# Shaping a minibinder for a YgjP-like metallopeptidase domain

A lone tryptophan marks the binding site on the target, a YgjP-like metallopeptidase domain-containing protein from Thomasclavelia. It lies on a strand whose backbone is open to hydrogen bonding, in a site that mixes hydrophobic patches with lysines and arginines.

Target sequence: MEIRKIEIDNQIIEYQLNMKNIKKCYLKIKSGKVIVNAGFGFKIEMIENLILNHKNEILKRVNDYVPKVNYQNGGYVYIFNHRYEIIEKEIKDNKVIISDDKIYVCSKNIKKVIEIKLQEILYDYLLKRINFYIKKMFDLTLPQIEIRKLKSRWGACFPQNNKLSFNLYLVHLDKSLIDYVIIHELCHFIHPNHSNEFYSEVEKRLPNYRIKIKELKEIDI

Starting binder, 65 residues: MSYPGSEVIVANADLSPEERERVIEEVLEEGGREHAEEDEDGDKDAGLEAYDFYRGEFVIILVLN

The predicted pose of the binder on its target:
Amino acid sequence: MEIRKIEIDNQIIEYQLNMKNIKKCYLKIKSGKVIVNAGFGFKIEMIENLILNHKNEILKRVNDYVPKVNYQNGGYVYIFNHRYEIIEKEIKDNKVIISDDKIYVCSKNIKKVIEIKLQEILYDYLLKRINFYIKKMFDLTLPQIEIRKLKSRWGACFPQNNKLSFNLYLVHLDKSLIDYVIIHELCHFIHPNHSNEFYSEVEKRLPNYRIKIKELKEIDI
Amino acid sequence: MSYPGSEVIVANADLSPEERERVIEEVLEEGGREHAEEDEDGDKDAGLEAYDFYRGEFVIILVLN
Repeated sequence: MEIRKIEIDNQIIEYQLNMKNIKKCYLKIKSGKVIVNAGFGFKIEMIENLILNHKNEILKRVNDYVPKVNYQNGGYVYIFNHRYEIIEKEIKDNKVIISDDKIYVCSKNIKKVIEIKLQEILYDYLLKRINFYIKKMFDLTLPQIEIRKLKSRWGACFPQNNKLSFNLYLVHLDKSLIDYVIIHELCHFIHPNHSNEFYSEVEKRLPNYRIKIKELKEIDI
Repeated sequence: MSYPGSEVIVANADLSPEERERVIEEVLEEGGREHAEEDEDGDKDAGLEAYDFYRGEFVIILVLN
């Protein structure tokens, strides 16, 4: 793993370069950061030409990135797409209080205690909405609901275990996007792959799901 | 279609539609497996059949000829 710099239109862009035993070179943008995974057959010139040939798409995503969290006093957290300011206050140690547009916290590890609170908030919402959708739209037994920090997934369905896993980072999104992820995962109990039949089941329950896909495409956490 | 939330650009114009789709799927699935190992509970669900909802990614792919 190596951090490199390239100049694009008078702007210095960093990228992380990971050389691997693969036949491909692929570039991803995550959290406004450029990550390149390249096979050993790719020279630096080829990699940087790939970056330059797609500079407009890359610069947009790097420059437009706004984090959903800043875990410090005077920072912020987005919850259900609403911004909350983090304020350190002398309250009970490790207590988190959310009031109006503020999160009051007292902890040596602000990130940890707030993330525990976010998991509680997301779990309560998921449980409420999953029960609602099952009662209204599905013939299913309530699954086990698990929340994890997932790097590449919004969620996963494990039909053999009657279990759904959801990404903690969903808590930052608008509720309508979270609900689409819920319906998507519930549909995997009916159709395990992403066939036309799978999306037919999604569309029956959420006719505007294609709009939700487009909205999710633009989310960079 | 397997990854509808992703935006993928394949820089090799000469790939057949089938090769293009296979390469896209390989890159997106490879990233998912690597990130599952890096997830907080990385190995917890190893060996279990799962139907993943991958986060949309912006990806540019170049393949050696």

All structures and binding outcomes described here come from computational prediction rather than measurement. The binder's third strand pairs with the target around Trp154, its fourth strand pairs with target Cys25 and Leu27, and its helix lies along several lysines. Each design is made from, and compared with, the current lead, initially the starting binder. Mutations always refer to the binder.

1. G5S/R55K alters two loops. Gly5 grazes target Ile213 and Lys217, while Arg55 hydrogen-bonds to the target backbone at Lys151 and Ser152 and rests against Arg153 and Trp154. After these mutations, the binder is predicted to bind more loosely. No reliable pose emerges, but lysine may lack the hydrogen-bonding reach of arginine's flat tip.

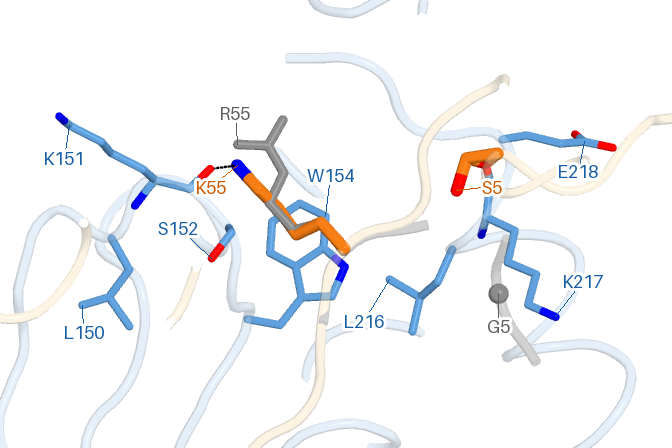
R55K and G5S near target Lys151, Trp154 and Lys217, with old side chains gray, new ones orange and target residues blue. Each close-up shows one of several predicted models, with close polar atoms joined by dashes; the text counts only contacts that most of the models share.

2. V27F/H35Q/F53S/I60F changes the helix and both pairing strands. Val27 touches target Lys24 and Tyr26, and His35 hydrogen-bonds to target Lys30. Phe53 sits among target Trp154, Tyr180, Val181 and His184, and Ile60 among target Leu27, Leu50, His54 and Ile58. Our model estimates that binding diminishes greatly, and it cannot place the binder confidently. Serine probably leaves the Phe53 pocket empty, although any of the four mutations could contribute.

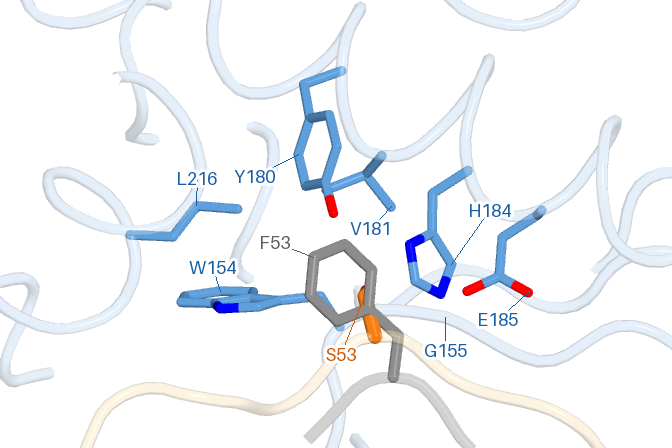
F53S with target Trp154, Tyr180, Val181 and His184.

3. D52Y/F53Y/I60N/L64F revisits both pockets. It also replaces Asp52, which forms a salt bridge with target Arg153, and Leu64, which lies against target Gly41, Phe42 and Met46. The variant is predicted to associate far less readily than the current lead. Its pose is uncertain, but losing a charge pair and putting polar asparagine in a hydrophobic patch are plausible costs.

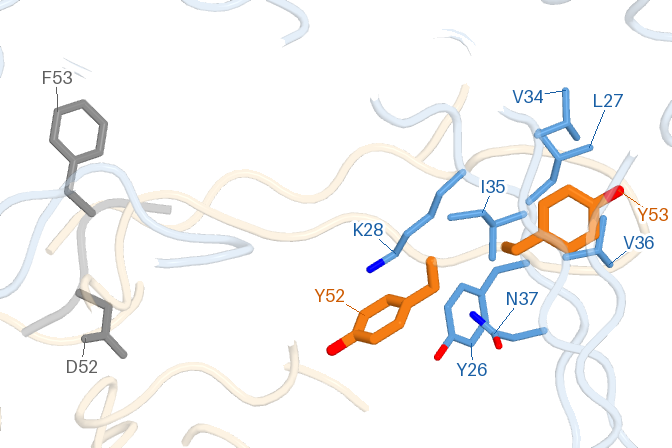
F53Y and D52Y, overlaid on the earlier pose, with target Tyr26, Lys28 and Asn37.

4. M1H/F58Y replaces Met1, which has no steady target contact, and fourth-strand Phe58, which touches target Ile29, Glu57 and Arg61. After this pair, the binder is expected to bind more loosely. The new contacts are unresolved, though the added hydroxyl may be hard to accommodate.

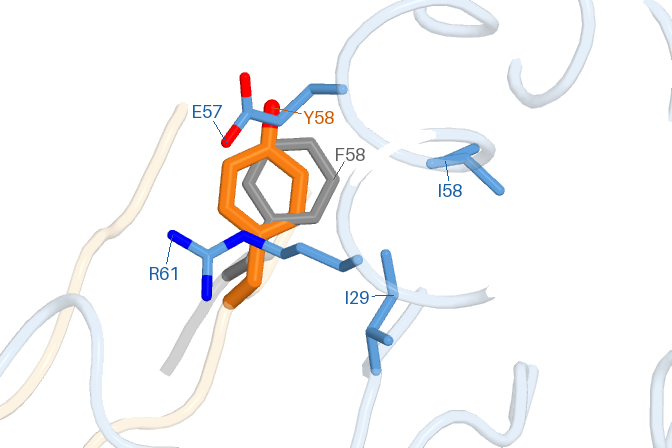
F58Y with target Ile29, Glu57 and Arg61.

5. G5W/G31Y/V59E/I61W enlarges three residues that only brush the target, in a loop, the helix and the fourth strand. It also puts a charge at Val59, which rests on target Tyr26 and Lys28. Our model estimates that binding falls sharply. Without a dependable structure, crowding by three new aromatic side chains is only a possible explanation.

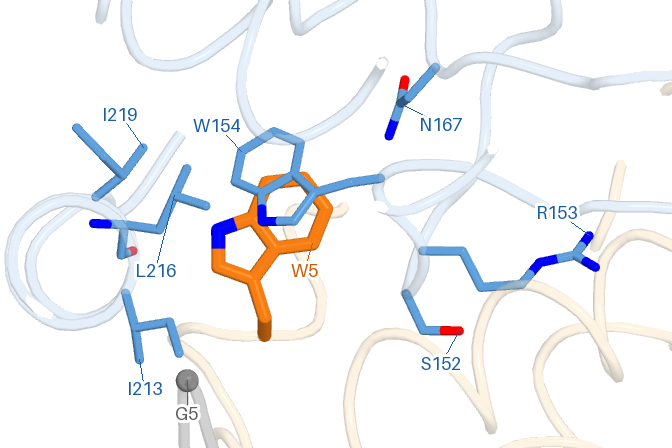
G5W, overlaid on the earlier pose, with target Trp154, Ile213 and Leu216.

6. A50L/Y51T changes the entry to the third strand. Ala50 touches target Phe158, while Tyr51 pairs with the backbone of target Cys157 and lies against Pro159, His188 and Pro192. The variant is predicted to associate less readily than the current lead. Its placement is unclear, but threonine is probably too short to cover the same surface.

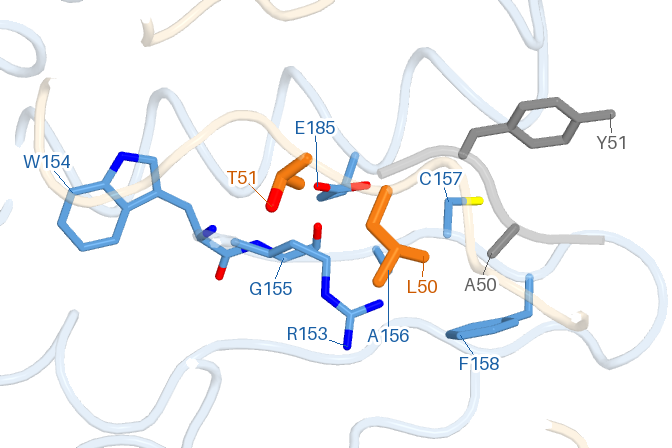
Y51T and A50L, overlaid on the earlier pose, with target Cys157 and Phe158.

7. E57P/L62F alters the fourth strand. Glu57 forms a salt bridge with target Lys28, and Leu62 pairs with target Cys25 while touching Phe42 and Leu50. After these mutations, predicted binding is looser, with no settled pose. Proline removes both a charge and a backbone hydrogen-bond donor, and may distort the strand.

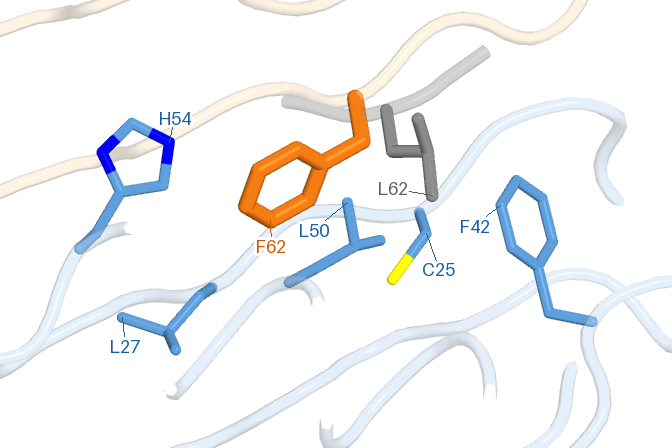
L62F with target Cys25, Phe42 and Leu50.

8. S6Y/I9H/Y54Q/L62F repeats the Leu62 substitution in new company. In the second strand, Ser6 skims target Lys217, and Ile9 skims His54 and Glu57. Third-strand Tyr54 lies against target Arg153. Our model estimates a large loss of binding and offers no trustworthy geometry. Glutamine may forfeit a favorable contact between an aromatic ring and arginine.

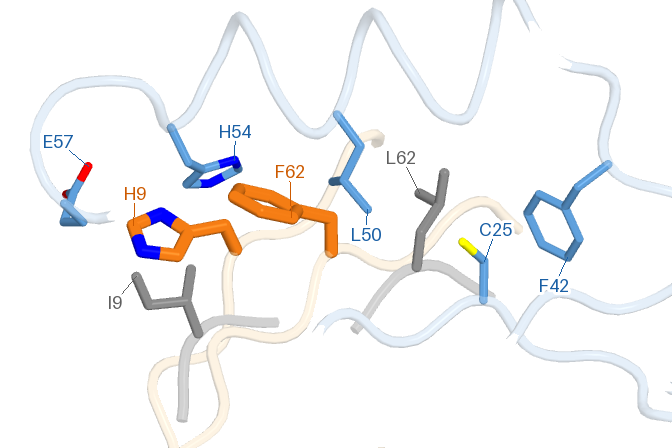
L62F and I9H, overlaid on the earlier pose, with target Phe42, Leu50 and His54.

9. G5N/E7K/L48K/Y54F changes Gly5 and Tyr54 again. It also replaces second-strand Glu7, which forms a salt bridge with target Arg61, and loop residue Leu48, which touches target Phe158. The variant is expected to associate less readily than the current lead. Its contacts cannot be assigned, but this basic surface may repel the new lysines.

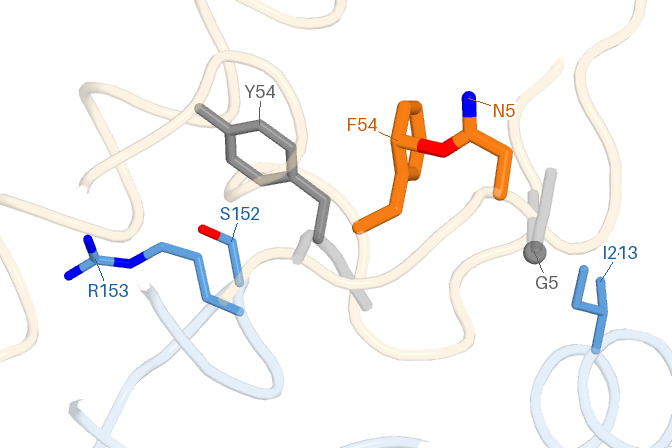
Y54F and G5N, overlaid on the earlier pose, with target Ser152, Arg153 and Ile213.

10. E7D/D41E/Y51A/E57P shortens the partner of target Arg61, lengthens a loop residue grazing target Arg148, removes the binder's Tyr51 ring and repeats the proline. After these mutations, the binder is predicted to bind much more loosely. No clear pose results, though lost ring packing and a disturbed strand would agree with designs 6 and 7.

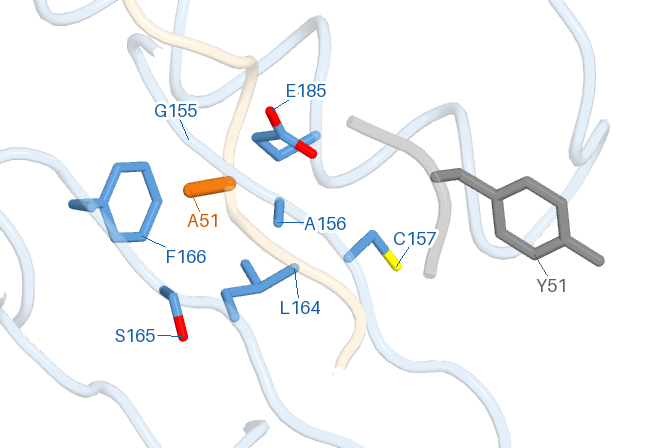
Y51A, overlaid on the earlier pose, with target Ala156, Cys157 and Glu185.

11. P4E/G31I replaces loop residue Pro4, which touches target Ile213, and helical Gly31, which scarcely reaches target Lys28 and Ser152. Our model estimates that the pair boosts binding, and this design becomes the current lead. Glu4 hydrogen-bonds to target Tyr180 and Tyr199, and Ile31 rests on target Tyr26. Binder Val23 gains contact with target Lys24, while binder Glu57 loses its bridge to Lys28. Isoleucine may fill a gap and steady the helix, but neither mutation is tested alone.

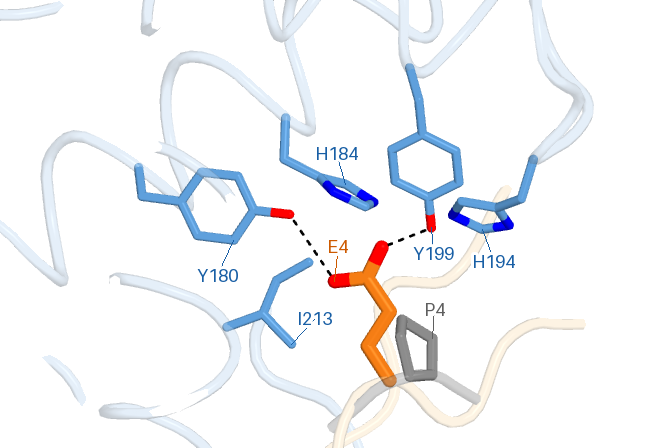
P4E with target Tyr180, Tyr199 and Ile213.

12. A11L/D39Y/D45E/I60L changes Ile60 and three loop residues. Ala11 brushes target Leu50 and His54. Asp39 bonds to target Arg153 and the Lys151 backbone, and Asp45 forms salt bridges with target Arg148 and Lys163. The variant is predicted to associate less readily than the current lead. Leu11 gains packing, but Tyr39 loses both polar links, Glu45 gives up target Arg148, and Leu60 loses target Leu50 and Ile58. These losses probably outweigh the gains.

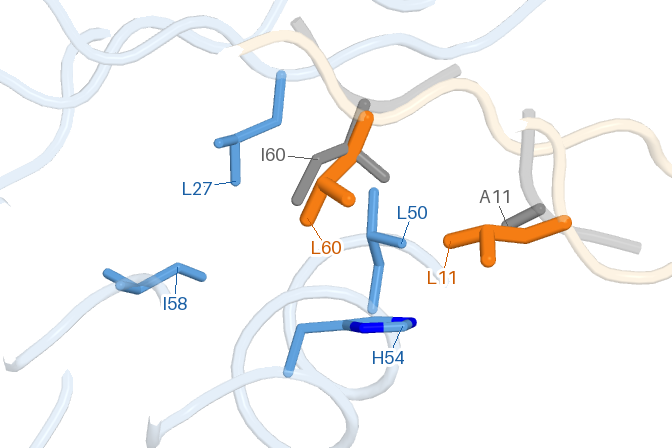
I60L and A11L with target Leu27, Leu50, His54 and Ile58.

13. E40I/F53W/Y54R/L62Y replaces loop residue Glu40, which grazes target Arg148, along with Phe53 in its pocket, Tyr54 on target Ser152 and Arg153, and Leu62 on target Phe42, Met46 and Leu50. After these mutations, computed binding is looser. The pose shifts: Trp53 leaves the pocket and makes a backbone hydrogen bond with target Lys30, while Arg54 finds no steady partner. Tryptophan may be too large, and target Arg153 may repel the new arginine.

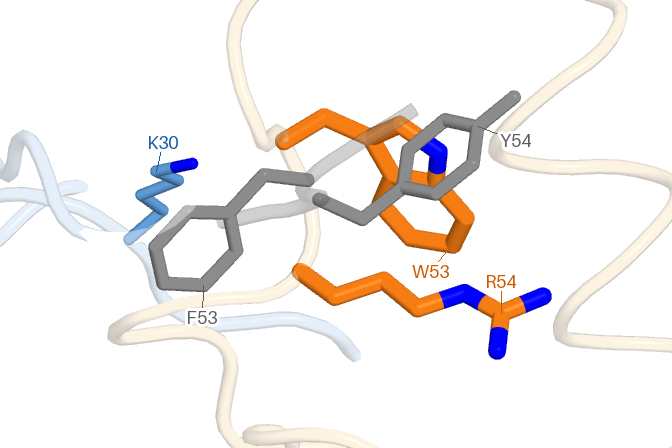
F53W and Y54R with target Lys30, the old binder overlaid on the new pose.

14. D39E/D52Y/R55Q/F58W alters both aspartates that pair with target Arg153, the arginine against target Trp154 and the phenylalanine against target Ile29. Our model estimates that binding drops steeply. The arrangement is uncertain, but disrupting the polar network around target Arg153 is a reasonable suspect.

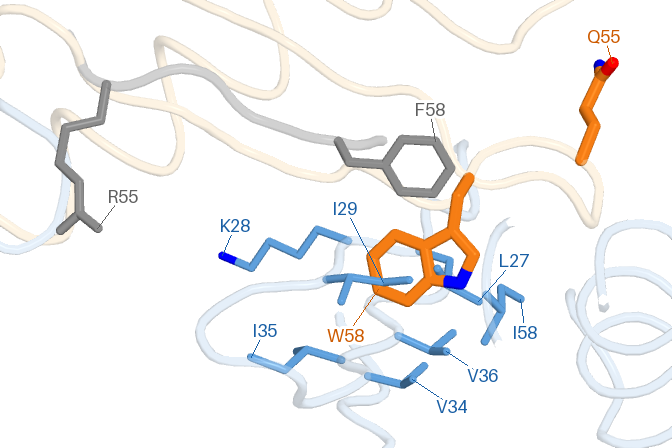
F58W and R55Q, overlaid on the earlier pose, with target Leu27, Ile29 and Ile58.

15. S2Y/G32R/H35E/L64Y changes the helix and both ends of the chain. Ser2 touches target His194, Gly32 has no steady partner, His35 rests on target Lys151 and Ser152, and Leu64 on target Phe42 and Met46. The variant is predicted to associate far more readily than the current lead, and replaces it. Glu35 forms salt bridges with target Lys28 and Lys30. Tyr64 keeps the packing and adds a backbone hydrogen bond with target Lys23. Tyr2 and Arg32 make little contact, and Glu4 loses target Tyr199. Charge pairing at Glu35 plausibly helps, although its share is not isolated.

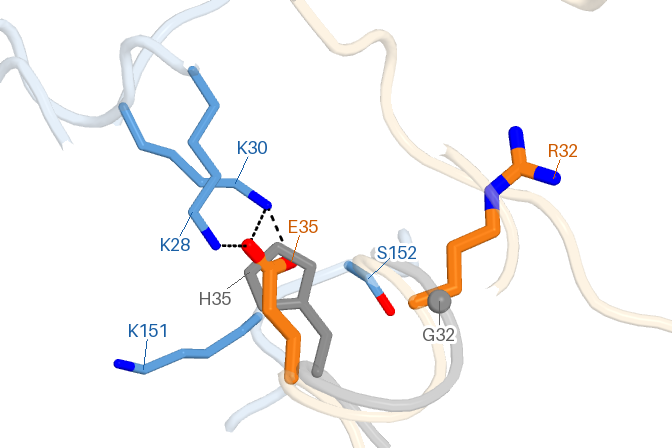
H35E and G32R with target Lys28, Lys30, Lys151 and Ser152.

Design 15 ranks best overall, with predicted binding far stronger than that of the start. It carries S2Y/P4E/G31I/G32R/H35E/L64Y.

Final binder: MYYEGSEVIVANADLSPEERERVIEEVLEEIRREEAEEDEDGDKDAGLEAYDFYRGEFVIILVYN

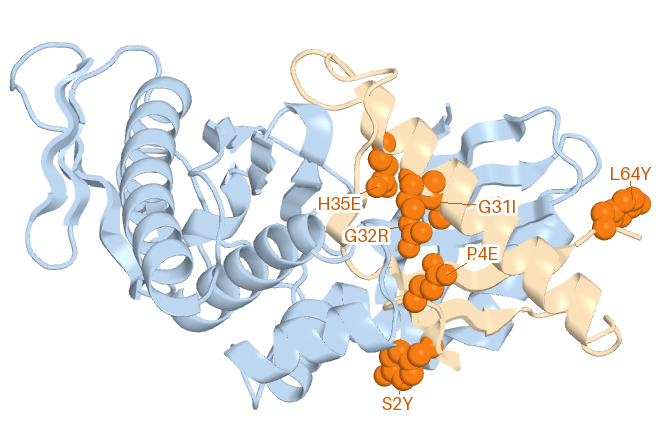
The final complex, with the target pale blue, the binder pale orange and side chains that differ from the start as orange spheres.

The predictions favor a binder that pairs its backbone with two target strands and fills the neighboring patches with closely fitted side chains. That means aromatic rings at binder positions 51, 53, 54 and 58, particularly phenylalanine at 53, and aliphatic residues at 31, 59, 60 and 62, with tyrosine accommodated at 64. They also favor acidic residues at 7, 35, 39, 45 and 52, facing the target's lysines and arginines.

Because the mutations come in groups, each preference remains an inference. With that caution, the predictions argue against shrinking or enlarging the pocket-filling residues, placing proline in a pairing strand, replacing binder Arg55, or removing the acidic partners of target Arg61 and Arg153.